Editing an antibody Fv against mycobacterial YbaB

The antibody covered a patch of beta sheet on YbaB, a nucleoid-associated protein from Mycobacterium, together with neighbouring loops and parts of helices. The strands presented small side chains alongside acidic and basic ones, while the helices added a proline, a phenylalanine and further charges. All structures and outcomes described here were computed, and none was tested in the laboratory.

Target sequence: MRPEVEQLLQQWNSVLSLLDEQVERMRTEAFAVSDQTGTVEITVNGQLRLVDLRIDPGILGLGAQEVSERINEALSEAMVFANENVDAEVSELESRVVEALAKLRDSPPAQ

Starting Fv: VH: QVQLQESGPGLVKPSQTLSLTCSFSGFSLAIDPGFAGWIRQPSGKGLEWLAYIYWDDEKYYNPSLKSRLTISKDTSKNQVSLKITSVTAADTAVYFCARGSFSYFDYWGQGTLVTVSS VL: DIQMTQSTSSLSASVGDRVTITCRASQRISSIVAWYQQKPGKAVKLLIYYARKLESGVPSRFSGSGSGTDYTLTISSLQQEDFATYFCQQHSNYTFTFGQGTKLEIK

The two are predicted to dock like this:
Amino acid sequence: MRPEVEQLLQQWNSVLSLLDEQVERMRTEAFAVSDQTGTVEITVNGQLRLVDLRIDPGILGLGAQEVSERINEALSEAMVFANENVDAEVSELESRVVEALAKLRDSPPAQ
Amino acid sequence: QVQLQESGPGLVKPSQTLSLTCSFSGFSLAIDPGFAGWIRQPSGKGLEWLAYIYWDDEKYYNPSLKSRLTISKDTSKNQVSLKITSVTAADTAVYFCARGSFSYFDYWGQGTLVTVSS
Amino acid sequence: DIQMTQSTSSLSASVGDRVTITCRASQRISSIVAWYQQKPGKAVKLLIYYARKLESGVPSRFSGSGSGTDYTLTISSLQQEDFATYFCQQHSNYTFTFGQGTKLEIK
């Protein structure tokens, strides 16, 4: 294999590694908040999937509507929190990818 | 308005069982959501969580100490108790009771010193 | 086991200073992190929970931030009553782990 093609593949694999790392980070990181009363706790991951729900057993007697309202409040706050963090991560990733692609374009050919 | 008061023996001999009680006011262990728990602080050192209990009697223990710990509650007295068996000098600390919600402790007592001395 | 490390055990500062106290987890954790203030002879006080939420009655000069492994407590303009020891705490798998504490002293 020509040295310049091998170098290009190595640099391209570096970019792919950055993307894979971000996907794995989004699957494994978690963001938790509670409703204002502190009786419902919601955890979502970086893909906005629900990964945990905790309900204080002391509020189960308040009825389905009240419990549902607290769940919805905590979920809304968890999604805002997760989105803010993921947006910052994606912005950082974009910068790293642009830098890596600039190196790929500017690499001198091997002799 | 929520107040917690620890009560303990002050001095305990090695190998004995240490018993602590926490009394609550402004919060009902029978009615109010949340949990009650215990944290300790050896002199000049950091905090170590020990155990907590929900009003529905669900209990959680620090895994490194679980075999020696028993937490219980008495809702009629509005009290939570902790027992630590087979104490050594390493169990000398200020013991705090605290109230919390899932992931944090929002009200703490002032602590009670327990010294384990031969 | 998740360890929380506060690498600075003591920090000197003056009234009016901006102070930042850091806490590092031994592995990536969720942002279920709390900060506490301890003064001699007083009950421990919760300041921040879920990494950035301010507890009711805590002055707005306190704030929290961080994600992953690195978390911070910031006091934007230090007051006389803020000289105390500060602890971070994480929660995961139904257990709690505290940092070793950072004592904030008058310069």

The prefixes H: and L: mark the antibody's heavy and light chains, and residues without a prefix belong to the target. Numbering runs sequentially along each chain and follows no antibody scheme. Each design was made from the best one so far, the incumbent, and compared with it.

The first design carried H:S103K in CDR-H3, where the serine formed a hydrogen bond with E41 on a target strand. The edit was predicted to weaken binding greatly. The antibody could not be placed reliably, so the lysine's contacts were unknown. A positive charge might seem a natural partner for E41, but the long side chain may not have fitted, and the basic R54 lay nearby.

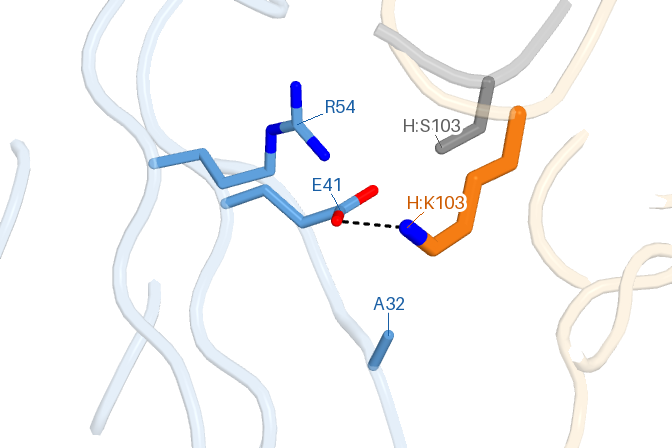
H:S103K near A32, E41 and R54, with the old side chain in gray, the new one in orange and target residues in blue. The close-ups each come from a single predicted structure, whose polar contacts are dashed; the discussion ignores those that don't recur across predictions.

H:S103E replaced the same serine, the partner of E41, with an acid. This design ranked far lower than the start and also lacked a dependable pose. Since both charges fared badly, side-chain size was a likelier common cause than the sign of the charge.

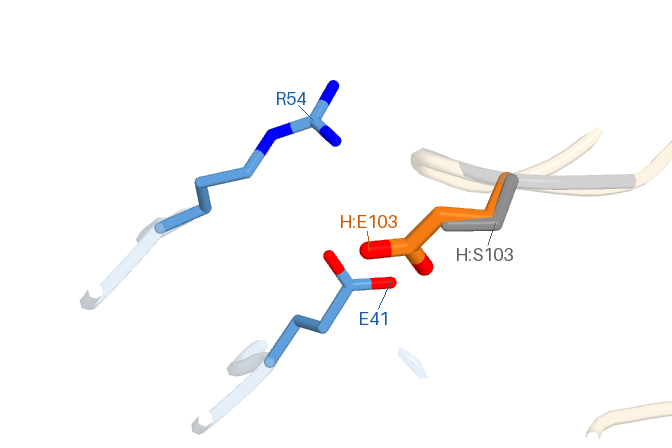
H:S103E with E41 and R54, the variant overlaid on the earlier design's pose.

In CDR-L2, L:Y50S shortened a tyrosine that lay across A32, V33, S34 and E41 and hydrogen-bonded to E41. The result was a much poorer predicted binder, with no trustworthy placement on the target. Serine kept a hydroxyl group, but it probably could neither cover the strand as the ring had nor reach as far as the acid.

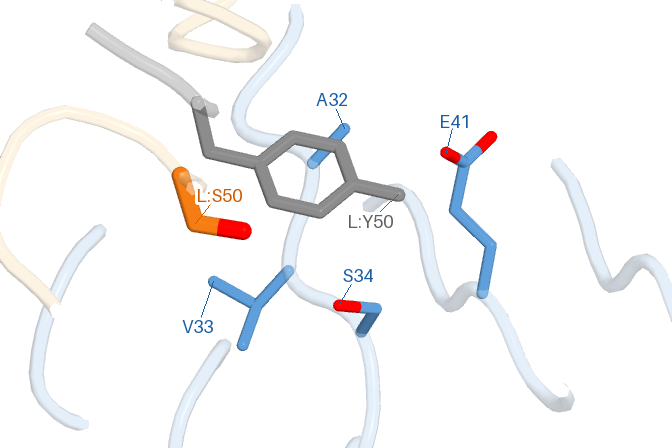
L:Y50S beside A32, V33, S34 and E41.

H:S103Y/L:S30K put a ring in place of the serine bonded to E41, and a lysine in place of the CDR-L1 serine resting against A30. Predicted binding fell sharply, and the start remained the incumbent. The pose was too uncertain to read. Bulk at H:103 would fit the earlier results, although the effects of the two edits could not be separated.

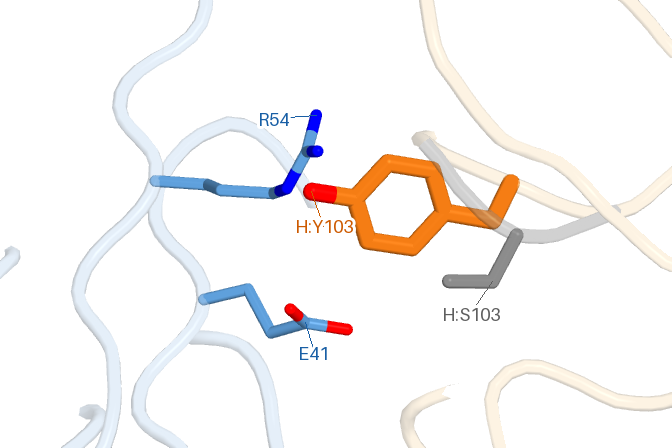
H:S103Y shown with E41 and R54.

L:I32R exchanged a CDR-L1 isoleucine, which touched A32, for arginine. It was predicted to strengthen binding, and this design became the incumbent. The arginine still lay against A32, but it also formed salt bridges with E41 and D52 and a hydrogen bond with T43. Elsewhere, the backbones of L:S30 and A32 became hydrogen-bonded, H:F102 met G38, and H:S103 bonded to R54. Arginine carries its charge on a long hydrocarbon stem, which apparently let it keep the old packing while reaching acids that outweighed the repulsion from R54.

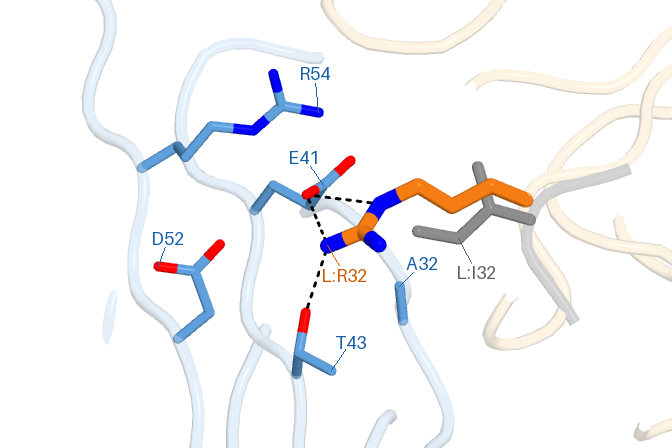
L:I32R among A32, E41, T43, D52 and R54.

With L:R32 in place, H:F102V changed a CDR-H3 phenylalanine that contacted both the stretch from G38 to E41 and the stretch from R54 to D56. The design ranked far below the incumbent. No reliable complex emerged, but valine was presumably too short to span those segments. Keeping a residue hydrophobic does not preserve the broad, flat surface of a ring.

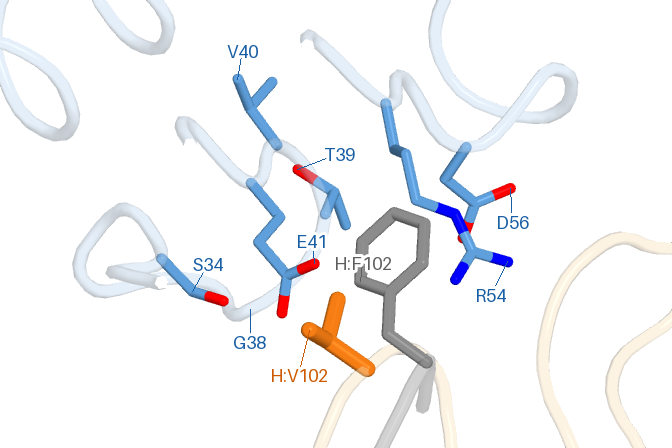
H:F102V with G38, T39, V40, E41, R54 and D56.

H:Y54S removed a CDR-H2 ring that only grazed D56. This edit was predicted to be harmful. The serine made no lasting contact with the target, and although L:Y94 settled against R54, H:P33 left T39, H:F102 left G38, and the backbone of H:G34 lost its hydrogen bond to D56. The tyrosine may have mattered mainly by holding the neighbouring heavy-chain loops in position.

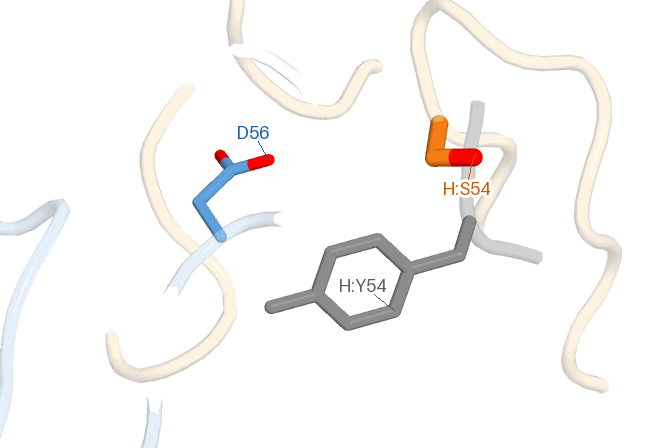
H:Y54S next to the target's D56.

In CDR-L3, L:Y94T replaced a tyrosine that brushed R54 in the incumbent. The variant was a far poorer predicted binder and could not be placed with confidence. So light a contact did not explain so large a drop. One possibility was that the ring helped to shape its own loop.

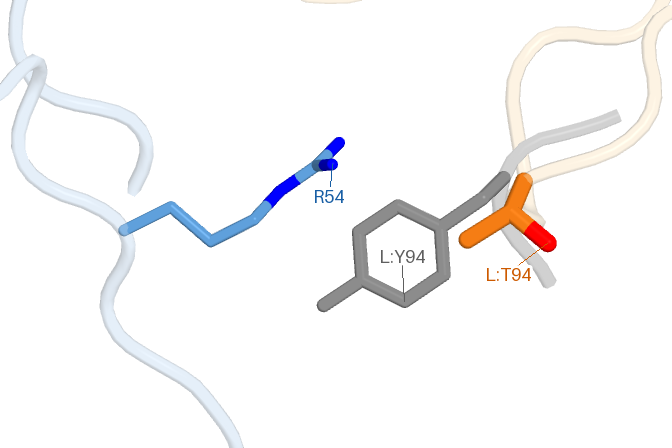
L:Y94T and R54, with the variant superimposed on the earlier design's pose.

H:S101I altered a CDR-H3 serine that lay at the edge of contact with G38, in a target loop. Binding was predicted to be much weaker, and the new pose was unreliable. Isoleucine branches right beside the backbone, so it may have crowded this spot or strained the loop that carried H:F102.

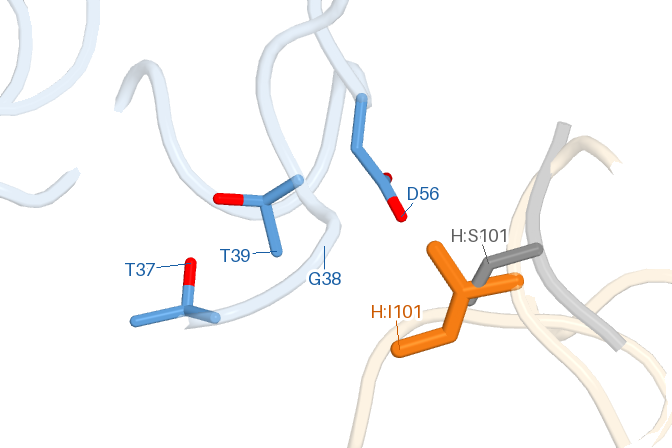
H:S101I near T37, G38, T39 and D56.

H:W55I replaced a CDR-H2 tryptophan that hydrogen-bonded to D56 and rested on P57 and G58. The design ranked higher and took over as the incumbent. The isoleucine kept only the contact with P57, but its neighbour H:Y54 now packed against both D56 and P57. H:S103 lost its bond to R54, and L:K53 lost its packing against E77. A smaller hydrophobic side chain probably suited the proline while leaving room for the tyrosine to settle, a benefit that the edited residue's own contacts would not have revealed.

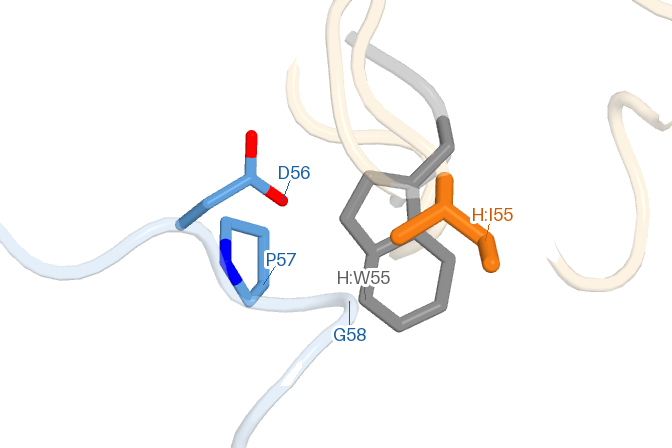
H:W55I with D56, P57 and G58.

On the background of L:R32 and H:I55, H:S103H/L:Y94W enlarged both the serine bonded to E41 and the tyrosine now lying against R54. Together the edits were predicted to be very harmful. The histidine hardly reached R54, and the tryptophan found no consistent partner. H:P33 also parted from D56, H:I55 from P57, and L:H91 from R54. Added bulk may have shifted the antibody, though neither edit could be blamed alone.

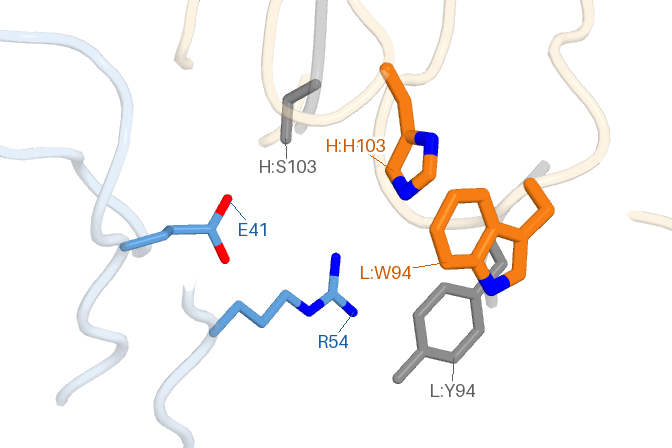
H:S103H/L:Y94W with E41 and R54.

H:S103R changed only the serine that bonded to E41. This design ranked far lower. The arginine sat close to the like charge of R54, and the same contacts of H:P33, H:I55 and L:H91 disappeared. Repulsion probably contributed, but acidic and aromatic replacements had also appeared in much poorer designs, so lack of room was the simplest reading of the whole series.

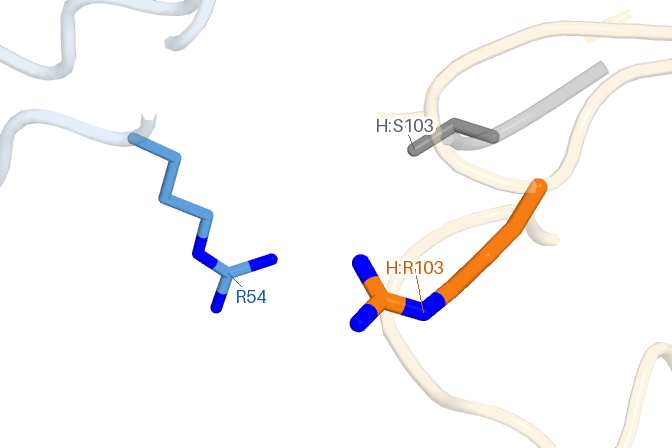
H:S103R beside R54, with the old binder overlaid on the new pose.

L:H91E/L:N93D introduced acids into CDR-L3, where the histidine hydrogen-bonded to R54 and the asparagine had no regular contact with the target. The pair gave a better predicted binder, and both edits were carried forward. L:E91 formed a salt bridge with R54 despite lying near the acidic E41, while L:D93 still had no steady partner. Hydrogen bonds from H:S103 to E41 and from the L:G68 backbone to E29 were lost. Pairing R54 with an acid was a plausible source of the gain, especially with the positive L:R32 close by, but neither edit was tried alone.

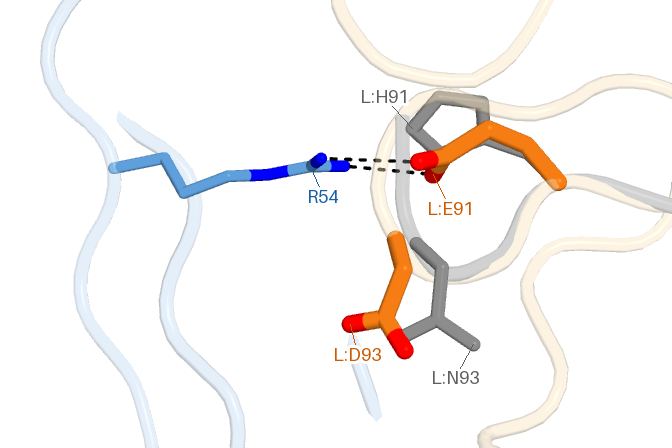
L:H91E/L:N93D shown with R54.

L:S31I/L:Y50R changed a CDR-L1 serine that touched the helix residue F81, along with the tyrosine that covered A32 to S34 and bonded to E41. The combination was predicted to weaken binding severely. The isoleucine touched A32 as well as F81, but the arginine kept only V33 and S34 and formed no salt bridge with E41. The backbone bond between L:S30 and A32 vanished, and L:K53 lost both V33 and its salt bridge with E77. Removal of the ring was the likelier cause, given L:Y50S, although a cost from L:S31I could not be excluded.

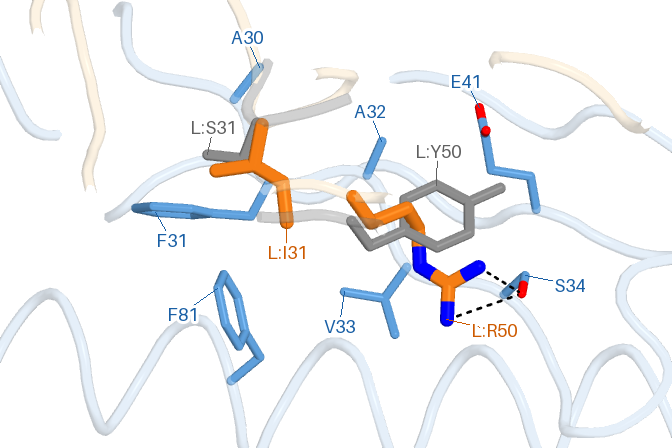
L:S31I/L:Y50R with the stretch from A30 to S34, E41 and F81.

L:Y50I put an aliphatic side chain in place of that same tyrosine over A32, V33, S34 and E41. It ranked lower than the incumbent. The isoleucine touched only V33, and the surroundings rearranged: L:S31 moved from F81 to F31, H:S103 regained its bond to E41, and L:R52 bonded to the backbone of A32. Meanwhile G38 lost its hydrogen bond with H:S101 and its packing with H:F102. Hydrophobicity alone seemed unable to replace a flat ring tipped with a hydroxyl.

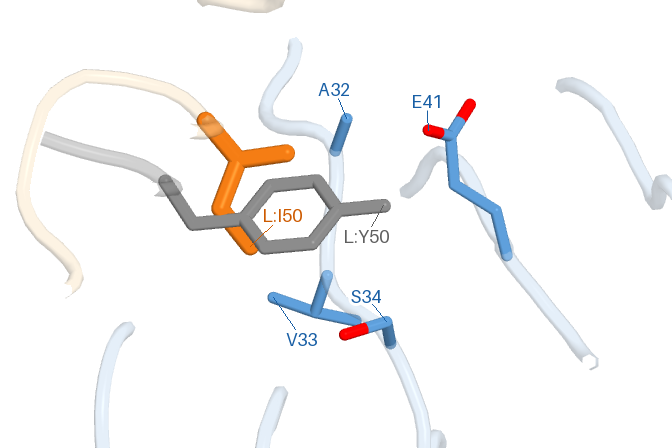
L:Y50I beside A32, V33, S34 and E41.

H:S101M replaced a serine that, in this incumbent, lay against G38 and hydrogen-bonded to its backbone. The edit was predicted to be harmless, but it offered no clear gain and was not kept. Methionine gave up the hydrogen bond and packed against G38 and T39, perhaps an even trade. Its tolerance suggested that isoleucine's difficulty here had come from branching more than size.

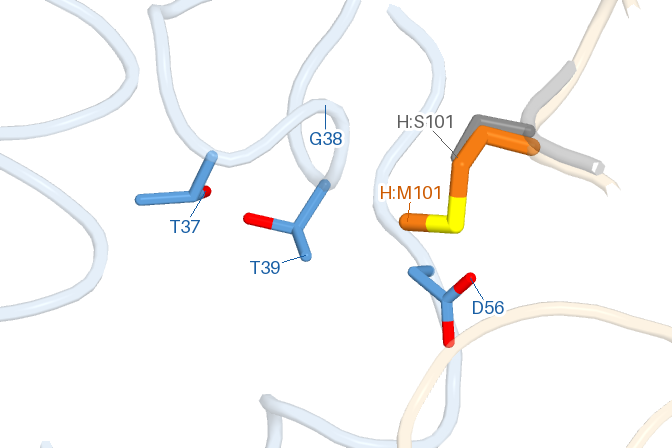
H:S101M near T37, G38, T39 and D56.

H:S101F/L:S30N changed the same serine at G38, together with the light-chain serine that touched A30 and shared a backbone hydrogen bond with A32. The design ranked about level with the incumbent, which stayed. The phenylalanine rested on G38 without the hydrogen bond, while the asparagine kept the old contacts and added T43. A bond between backbones can survive a change of side chain, and both positions appeared accommodating, though opposing effects might have cancelled.

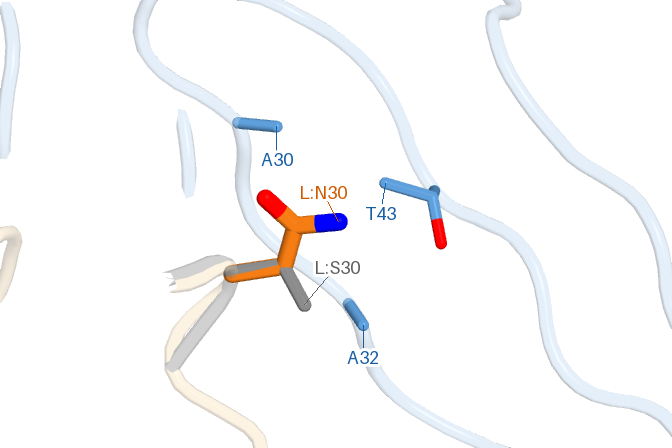
L:S30N with A30, A32 and T43.

The best design overall carried H:W55I/L:I32R/L:H91E/L:N93D. It ranked far higher than the start, and its interface was predicted with confidence.

Final Fv: VH: QVQLQESGPGLVKPSQTLSLTCSFSGFSLAIDPGFAGWIRQPSGKGLEWLAYIYIDDEKYYNPSLKSRLTISKDTSKNQVSLKITSVTAADTAVYFCARGSFSYFDYWGQGTLVTVSS VL: DIQMTQSTSSLSASVGDRVTITCRASQRISSRVAWYQQKPGKAVKLLIYYARKLESGVPSRFSGSGSGTDYTLTISSLQQEDFATYFCQQESDYTFTFGQGTKLEIK

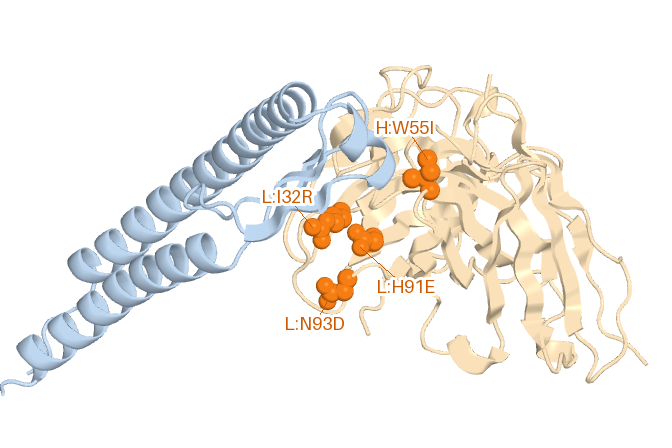
The whole final complex, with the target in pale blue, the binder in pale orange and the side chains that differ from the start as orange spheres.

Against this face of YbaB, the predictions favored aromatic rings on the strands and matched charges beside them. H:F102 spanned the segments around V40 and I55, and L:Y50 covered A32 to S34 while bonding to E41. A long basic side chain at L:32 suited E41 and D52. An acid at L:91 appeared to suit R54, though it was only assessed together with L:D93. Near P57, isoleucine was preferred to tryptophan at H:55, and the tyrosines at H:54 and L:94 were worth keeping even when their contacts looked minor.

The predictions also favored a small residue at H:103, where every larger replacement came with a steep drop, even though the best design did without the serine's hydrogen bond. H:101 accepted methionine, and phenylalanine in the company of L:N30, without a clear benefit. The changes to avoid were bulk at H:103 whatever its charge, the branched isoleucine at H:101, and loss of the rings at H:54, H:102, L:50 or L:94.